Designing a nanobody against a Tremellales acylphosphatase

The target is an acylphosphatase from the fungal order Tremellales, and the sequence used here may be one domain of the protein.

Target sequence: MRSTICKMAQDIIQFKVSGAVQGVNFRYHTQKEAQKLGLRGHCYNHSDSSVQGVAAGSSEKVEQFRKWLEKGPSSAEVHNVELIKELRNASEADVEKAVGTSSGFEVRR

Starting nanobody (VHH), 115 residues: QLQLVESGGGLVQAGGSMRLSCAASRNISKMTIGWHRQAPGKQRELVAKIEGKMTTYADSVKGRFTISRDNTKNTVYLQMNSLKVEDTAVYYCAAKRKGSTASYWGQGTQVTVSS

Predicted starting complex, target first:
């Protein structure tokens, strides 16, 4: 028999953060905030000077993460956060497709 | 009462650019502002939305349209690049406060893209 533990709804966002956000440890602080919130996913520096990524977790924690992204660490200057994609109440399959085999939140090259 | 007035519409050839403005009669810095459009015989659709620094776009306009806000002028803009004939529509500006069911709408501005 499988466990009957109630599963929380999972939300997924694909985000793009623009501003003075590269070379200021943005990815490191993003990782730390996402880990604090229990989110899965990753972030990376994009060639257009933005920081982009994917995050998945409970609706409440994803909402807190989105608000954090608008501010970022004190060393950065965030001008805009674009939600490239958003999927609410995602299935386990959708989460695996979005974050793959990631067990946590990683900084990618 | 909050009033929204769209401007900047008109006739443009496909591939061209156009910027729409939505002037608000009072401070909108705490509001969610969206651009919607309605082509003849079609349902109105959300094109772009801005709340704080967060932006969202419809798939049909991603990479071509950019929403921005100037809070000092109480104005929201929609920059439209690489226009297509299917972008022809009346464009409406809409505003609401977070958590409110009330929305304010402008009267719209016509955008016509000719081939």
């Amino acid at each position: 028999m499988r466990s009957t533990i109630c599963k929380m709804a999972q939300d997924i966002i694909q985000f793009k953060v623009s501003g003075a956000v590269q070379g200021v440890n943005f990815r490191y602080h993003t990782q730390k905030e996402a880990q604090k919130l229990g989110l899965r996913g990753h972030c990376y520096n994009h060639s257009d000077s933005s920081v982009q990524g994917v995050a998945a977790g409970s609706s409440e924690k994803v909402e807190q993460f989105r608000k954090w992204l608008e501010k970022g660490p004190s060393s950065a200057e965030v001008h805009n956060v674009e939600l490239i994609k958003e999927l609410r109440n995602a299935s386990e399959a959708d989460v695996e497709k979005a974050v793959g085999t990631s067990s946590g939140f990683e900084v990618r090259r | 009462q909050l009033q929204l007035v769209e401007s900047g519409g008109g006739l443009v050839q496909a591939g061209g650019s156009m910027r729409l403005s939505c002037a608000a009669s009072r401070n909108i810095s705490k509001m969610t502002i969206g651009w919607h459009r309605q082509a003849p015989g079609k349902q109105r659709e959300l094109v772009a939305k801005i709340e704080g620094k967060m932006t969202t776009y419809a798939d049909s306009v991603k990479g071509r349209f950019t929403i921005s806000r100037d809070n000092t002028k109480n104005t929201v803009y929609l920059q439209m690049n690489s226009l297509k004939v299917e972008d022809t529509a009346v464009y409406y500006c809409a505003a609401k406060r977070k958590g409110s069911t009330a929305s304010y709408w402008g009267q719209g501005t016509q955008v016509t893209v000719s081939s």

Numbering runs sequentially along each chain and follows no antibody scheme. The site on the target combines helix residues E63, R66 and E70 with a stretch of strand from V78 to I84. In the starting design, the binder's CDR2 loop lies along that strand, while framework residue K62 hydrogen-bonds to the backbone of target I84 and CDR3 approaches the helix.

All structures and binding outcomes here come from computation, and none is measured. Each trial is compared with the parent sequence, meaning the best design up to that point.

Problem 1: What does K53→N do in the binder's CDR2?

Solution: It comes out far behind in the prediction. K53 rests against target E70 and hydrogen-bonds to the backbone of V78, while its own backbone bonds to E70 and V81. With asparagine, the binder has no reliable placement. The shorter, neutral side chain probably cannot match lysine's reach.

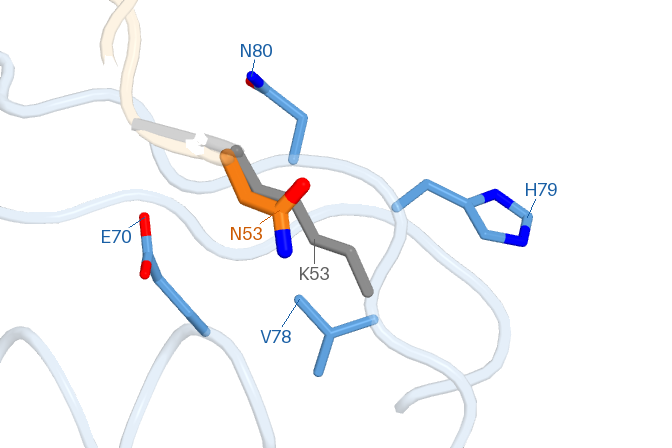
K53→N is overlaid on the parent's pose near target E70, V78 and N80, with the old side chain gray, the new one orange and target residues blue. Only one of the repeated predictions is pictured each time, with dashes for its possible hydrogen bonds; the text goes by what most predictions agree on, which may be fewer bonds.

Problem 2: How does K53→R fare together with Y57→K, also in CDR2?

Solution: The predicted effect is strongly negative, and the binding pose becomes uncertain. Arginine keeps the positive charge near target E70 but has a broader tip, while lysine removes the aromatic ring that lies against target E82. Either change could be responsible.

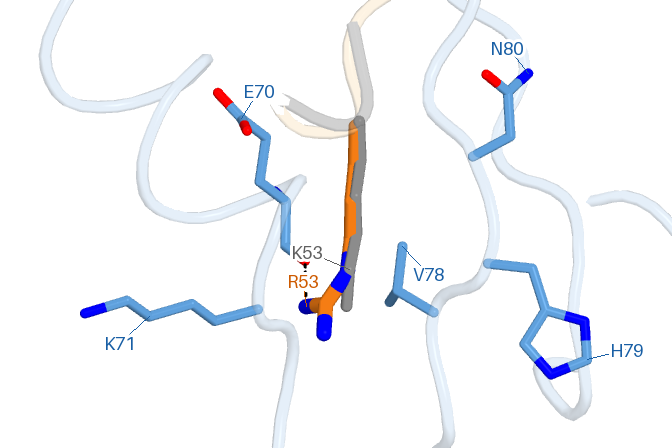
K53→R is shown with target E70, K71, V78, H79 and N80.

Problem 3: What if K53→N is paired with Y57→F?

Solution: The pair is computed to be highly unfavorable. Phenylalanine preserves a ring that could meet target E82, yet no dependable complex emerges. K53→N causes a large loss by itself, so this says little about Y57→F.

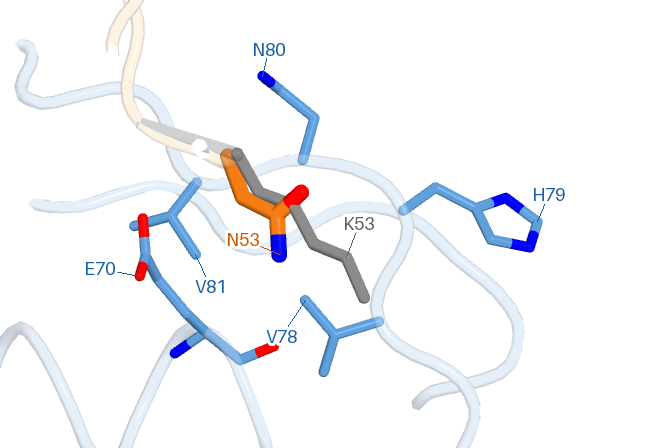
K53→N is superimposed on the parent's pose beside target E70, V78 and V81.

Problem 4: What happens with M54→S and T55→Y in CDR2?

Solution: These edits are predicted to be very damaging. M54 nestles among target R66, E70, V81 and L83, between helix and strand. T55 hydrogen-bonds to target N80 and pairs its backbone with V81 and L83, as neighboring strands do in a sheet. Shrinking one side chain while enlarging the other leaves no convincing pose.

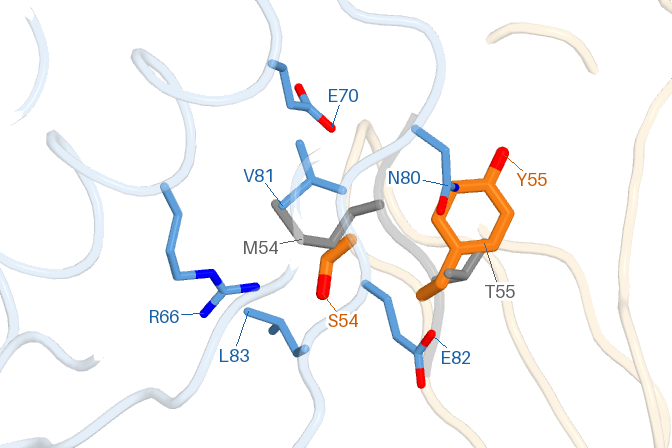
M54→S and T55→Y are laid onto the parent's pose with target R66, E70 and N80 through L83.

Problem 5: How do the CDR2 edits K53→T and T56→V perform?

Solution: The prediction puts them far behind, with the docking unresolved. T56 only grazes target L83, so losing lysine's contacts with target E70 and V78 seems the likelier cause, although neither edit is tested alone.

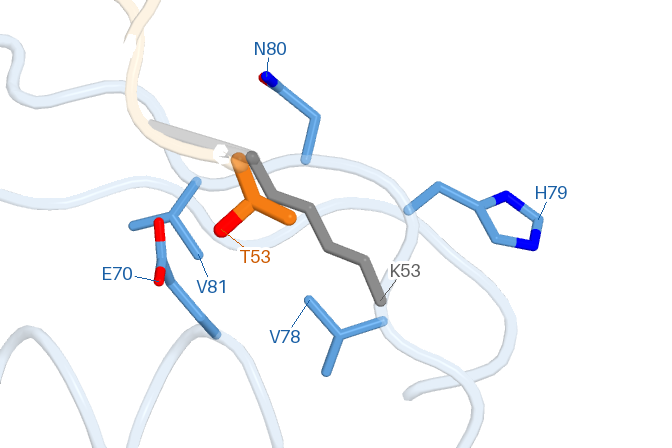
K53→T is overlaid on the parent's pose near target E70, V78 and V81.

Problem 6: What comes of T55→I with Y57→H?

Solution: The predicted effect is negative. Isoleucine branches close to the backbone, like threonine, but has no hydroxyl to offer target N80, and histidine brings a smaller ring to target E82. The pose is too uncertain to show which matters more.

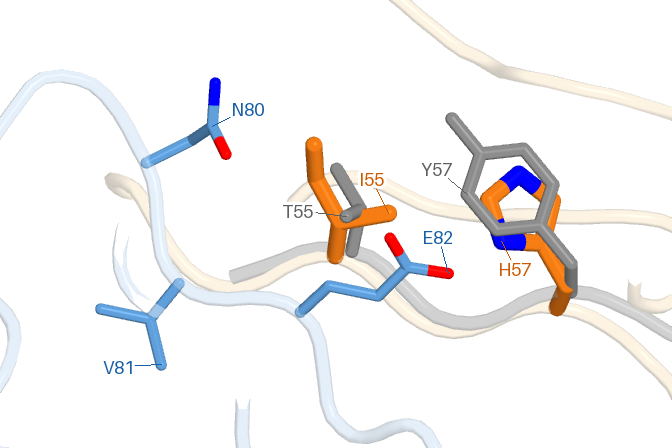
T55→I and Y57→H appear with target N80, V81 and E82.

Problem 7: Where do K53→R and T55→Q leave the design?

Solution: It falls far behind in the prediction and has no settled position on the target. The edits keep a positive charge for target E70 and a polar group for N80, which suggests that side-chain shape also matters at one or both positions.

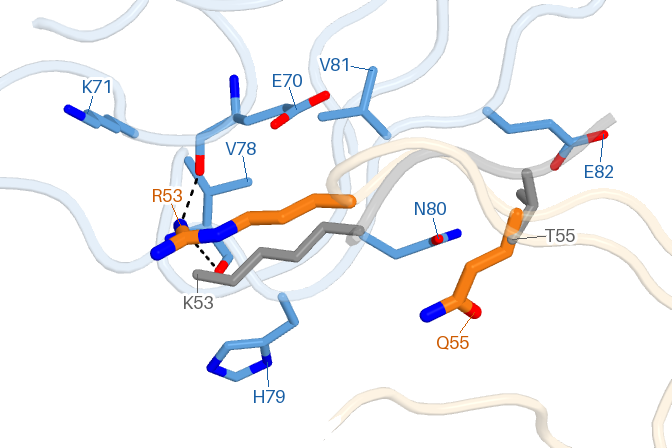
K53→R and T55→Q are drawn with target E70, K71 and V78 through E82.

Problem 8: What is the effect of M54→E plus T55→M?

Solution: The combination is predicted to be very harmful, and no trustworthy pose results. Glutamate might pair with target R66, but it would also bring negative charge near E70 and the nonpolar V81 and L83. Methionine at 55, meanwhile, gives up the hydroxyl suited to target N80.

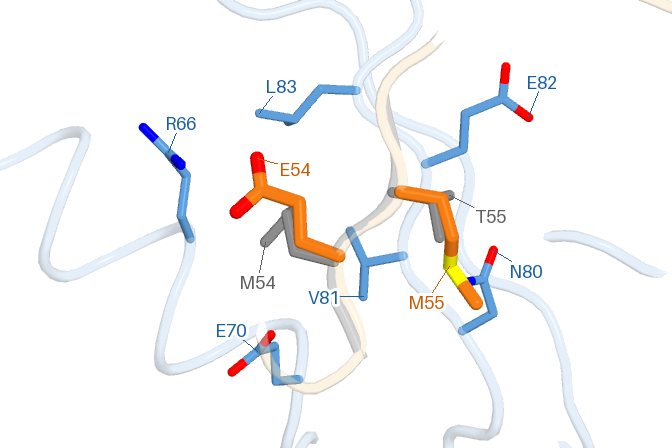
M54→E and T55→M are placed on the parent's pose among target R66, E70 and N80 through L83.

Problem 9: How does the binder respond to T55→G and Y57→N?

Solution: The result is computed to be strongly unfavorable, with no clear binding arrangement. Glycine removes the side chain that bonds to target N80 and may loosen the paired backbone. Asparagine offers target E82 much less surface than tyrosine does.

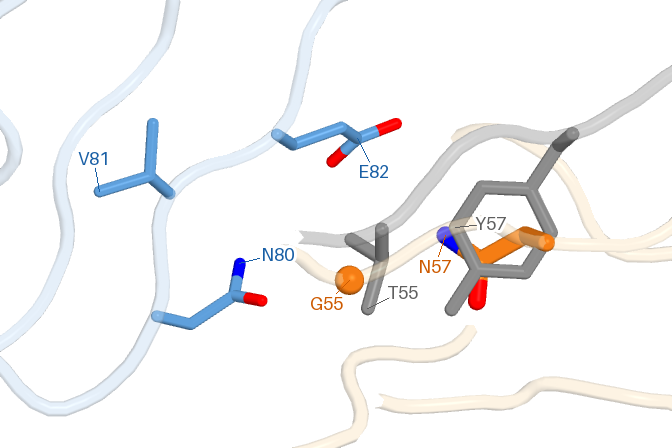
T55→G and Y57→N are shown beside target N80, V81 and E82.

Problem 10: What does M54→T do by itself?

Solution: It comes out ahead in the prediction. Like methionine, threonine sits against target R66, V81 and L83 and bonds to E70 through its backbone. It also adds side-chain hydrogen bonds to R66 and E70. A hydroxyl can both accept and donate, which plausibly suits this oppositely charged pair. The gain comes even though binder E51 now lies near the similarly charged target E63. T54 joins the parent sequence.

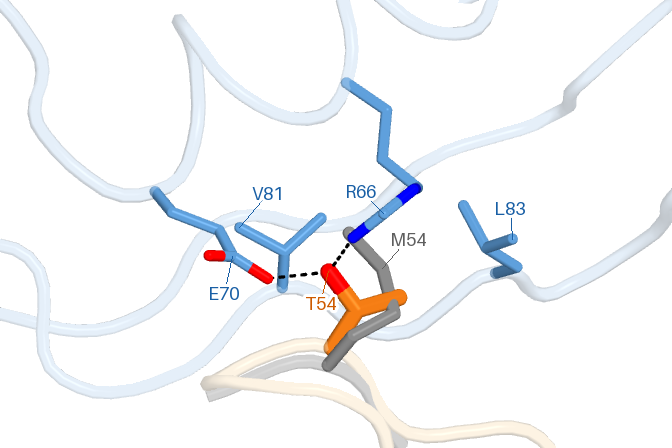
M54→T is shown among target R66, E70, V81 and L83.

Problem 11: What follows from Y57→A in CDR2 and K98→W in CDR3?

Solution: The predicted effect is large and negative. In the parent, Y57 leans on target E82, and K98 forms a salt bridge with target E63 while lying near the positive K67. Neither replacement keeps a lasting contact, and a hydrogen bond from the binder's K53 backbone to target N80 also disappears. The loss cannot be assigned to one edit.

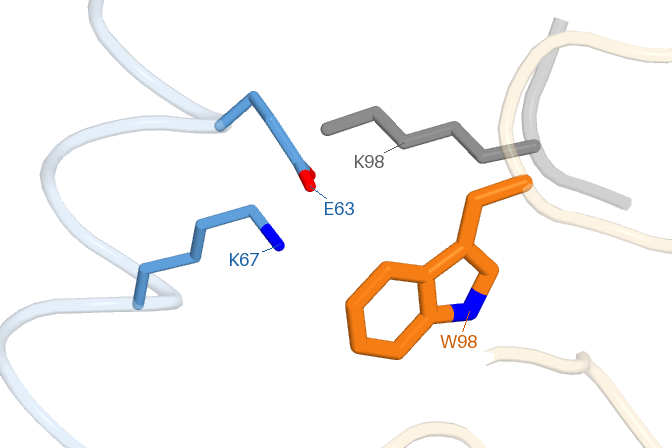
K98→W is drawn with target E63 and K67.

Problem 12: How does A102→P in CDR3 turn out?

Solution: It is predicted to be severely damaging, and the binder can no longer be placed with confidence. A102 has no persistent contact with the target, so contacts do not explain this. Proline may distort the loop by restricting its backbone.

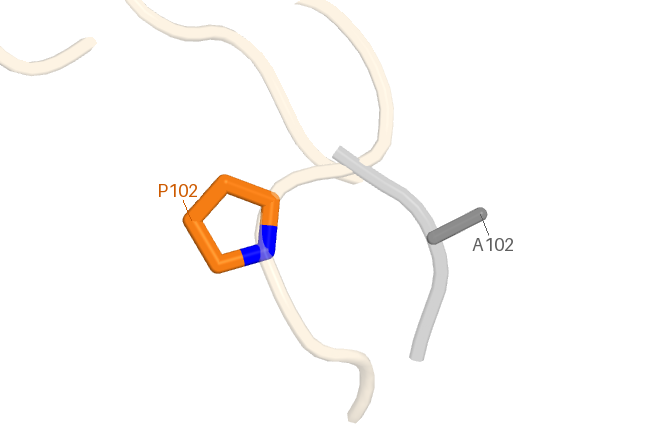
A102→P is overlaid on the parent's pose, with no target residue close enough to draw.

Problem 13: What about T55→W alone?

Solution: Tryptophan is computed to be highly unfavorable and yields no credible pose. Its large ring system may crowd the spot where threonine bonds to target N80, disturbing the backbone pairing with V81 and L83.

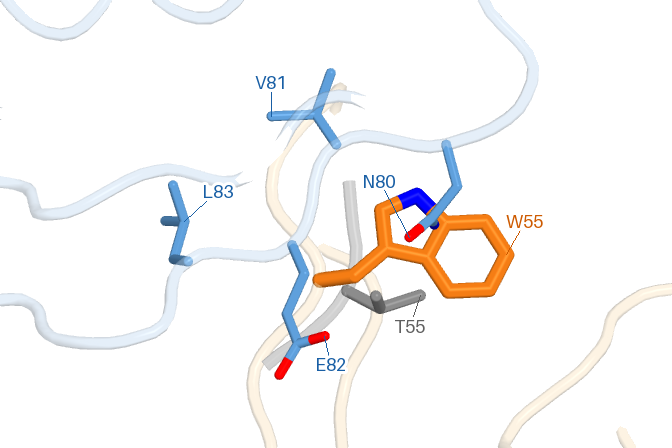
T55→W is superimposed on the parent's pose along target N80 through L83.

Problem 14: What do K98→T and T101→K do in CDR3?

Solution: Together they are predicted to be advantageous. Replacing K98 removes both its salt bridge with target E63 and its closeness to target K67, and neither T98 nor K101 touches the target consistently. Relief of repulsion from K67 could contribute, but K98→W also removes that charge in a pair that fares badly, so the cause stays open. Both edits enter the parent sequence.

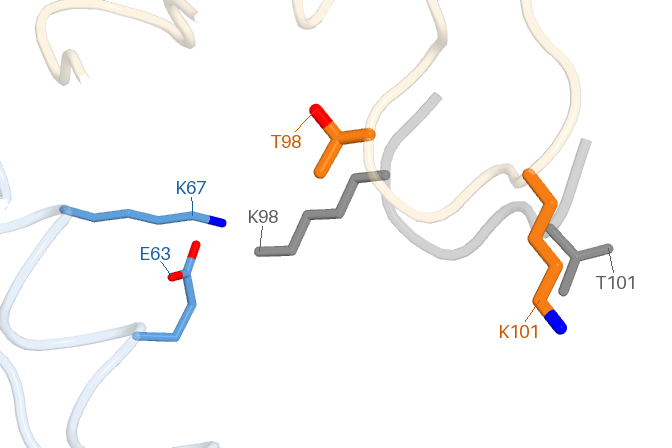
K98→T and T101→K appear with target E63 and K67.

Problem 15: How does T55→Y fare without an accompanying edit?

Solution: It lands far behind in the prediction, with its placement in doubt. Tyrosine has a hydroxyl, but at the end of a bulky ring it is probably too distant from the backbone to reproduce threonine's bond to target N80.

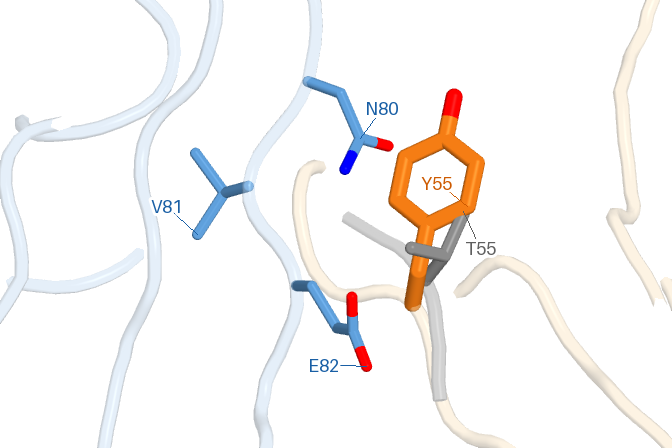
T55→Y is laid onto the parent's pose beside target N80, V81 and E82.

Problem 16: What happens when T54→M is combined with T56→S?

Solution: The pair is predicted to be harmful. Methionine fits against target R66, E70, V81 and L83 but lacks threonine's side-chain hydrogen bonds to R66 and E70. Position 56 just brushes target L83 with either residue.

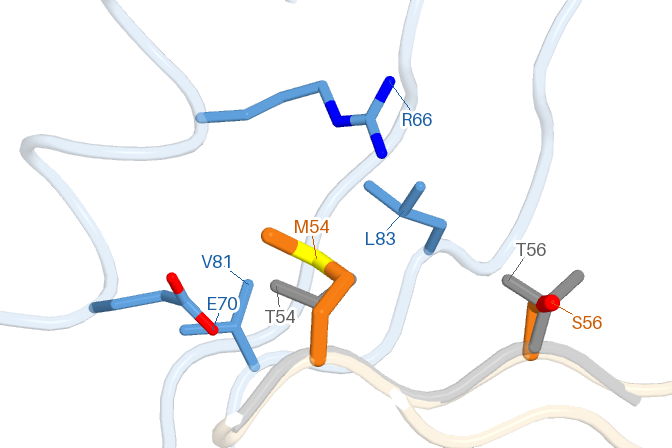
T54→M and T56→S are shown with target R66, E70, V81 and L83.

Problem 17: And what does T54→M do alone?

Solution: The reversal is computed to be unfavorable. The side-chain bonds to target R66 and E70 are again lost, and ending the close approach of binder E51 to target E63 does not compensate. This supports the inference that threonine's hydrogen bonds are what set it apart from methionine.

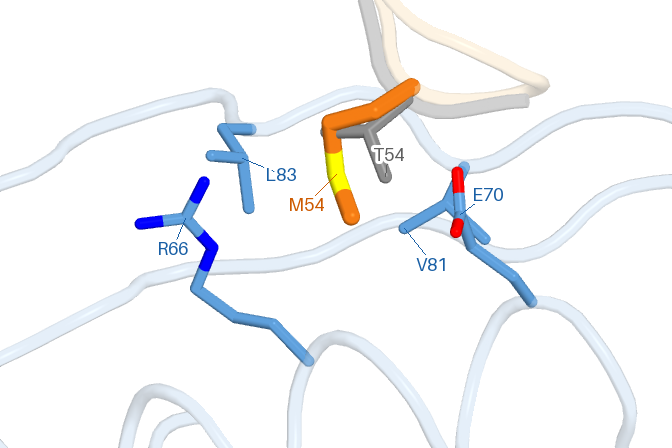
T54→M is drawn among target R66, E70, V81 and L83.

Problem 18: What is the result of T55→E?

Solution: The predicted effect is strongly negative, and the complex is left ill-defined. Glutamate is longer than threonine and may not meet target N80 in the same way. Its charge could also be repelled by nearby target E82, though neutral replacements fare badly here too.

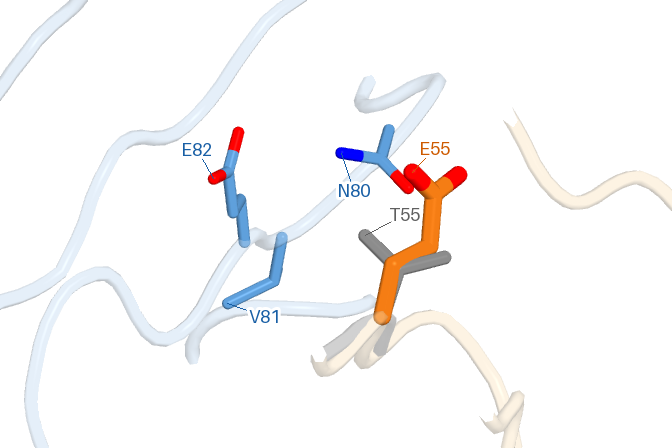
T55→E is overlaid on the parent's pose near target N80, V81 and E82.

Problem 19: How do T56→S in CDR2 and K96→S in CDR3 perform?

Solution: They are predicted to be helpful, and both are carried forward. S56 skims target L83 just as threonine does, and position 96 has no stable target contact before or after. The contacts do not account for the gain, and neither edit can take the credit alone.

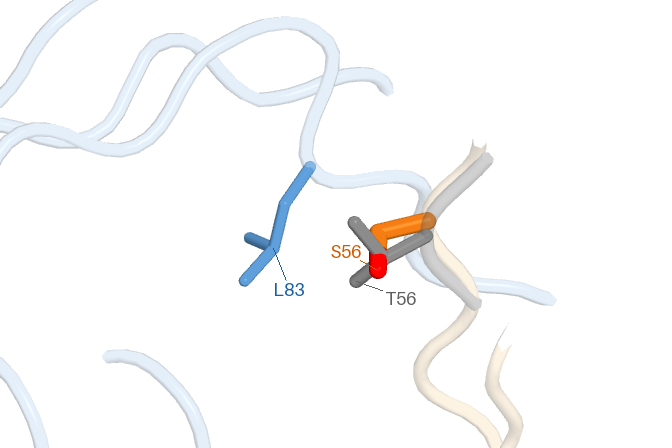
T56→S is shown next to target L83.

The best design overall carries M54→T, T56→S, K96→S, K98→T and T101→K. It comes out far ahead of the starting nanobody in the prediction, with a confidently modelled interface.

Final sequence: QLQLVESGGGLVQAGGSMRLSCAASRNISKMTIGWHRQAPGKQRELVAKIEGKTTSYADSVKGRFTISRDNTKNTVYLQMNSLKVEDTAVYYCAASRTGSKASYWGQGTQVTVSS

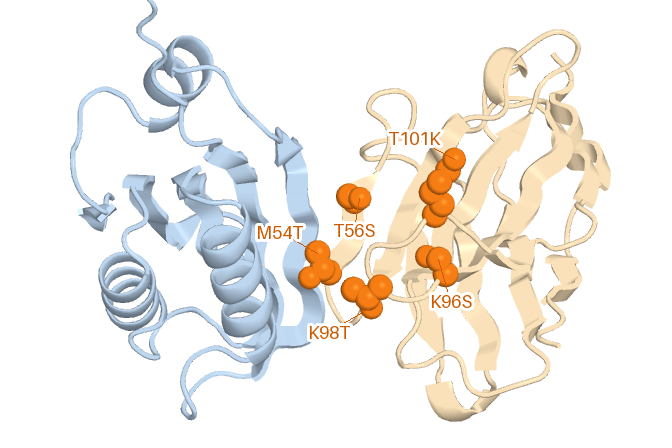
The final complex has the target in pale blue and the binder in pale orange, with side chains that differ from the start as orange spheres.

For this target, the predictions favor a binder whose positions 53 to 55 pair backbone to backbone with target V81 and L83. They prefer lysine at 53, lying against target E70 and reaching the V78 backbone. At 54 they prefer threonine to methionine, probably because it bonds to target R66 and E70 while still touching V81 and L83. At 55 they favor threonine again, compact and able to bond to target N80.

Around this core, the best model keeps Y57 against target E82, K62 bonded to the target I84 backbone, and E51 in a salt bridge with target R66, though still near E63. None of those three binder positions is tested alone. CDR3 does well with S96, T98 and K101, without a salt bridge to target E63.

The predictions argue most directly against asparagine at 53, large aromatic residues or glutamate at 55, and proline at 102. Every variant that replaces K53, T55 or Y57 comes out behind, so keeping all three is the best-supported choice.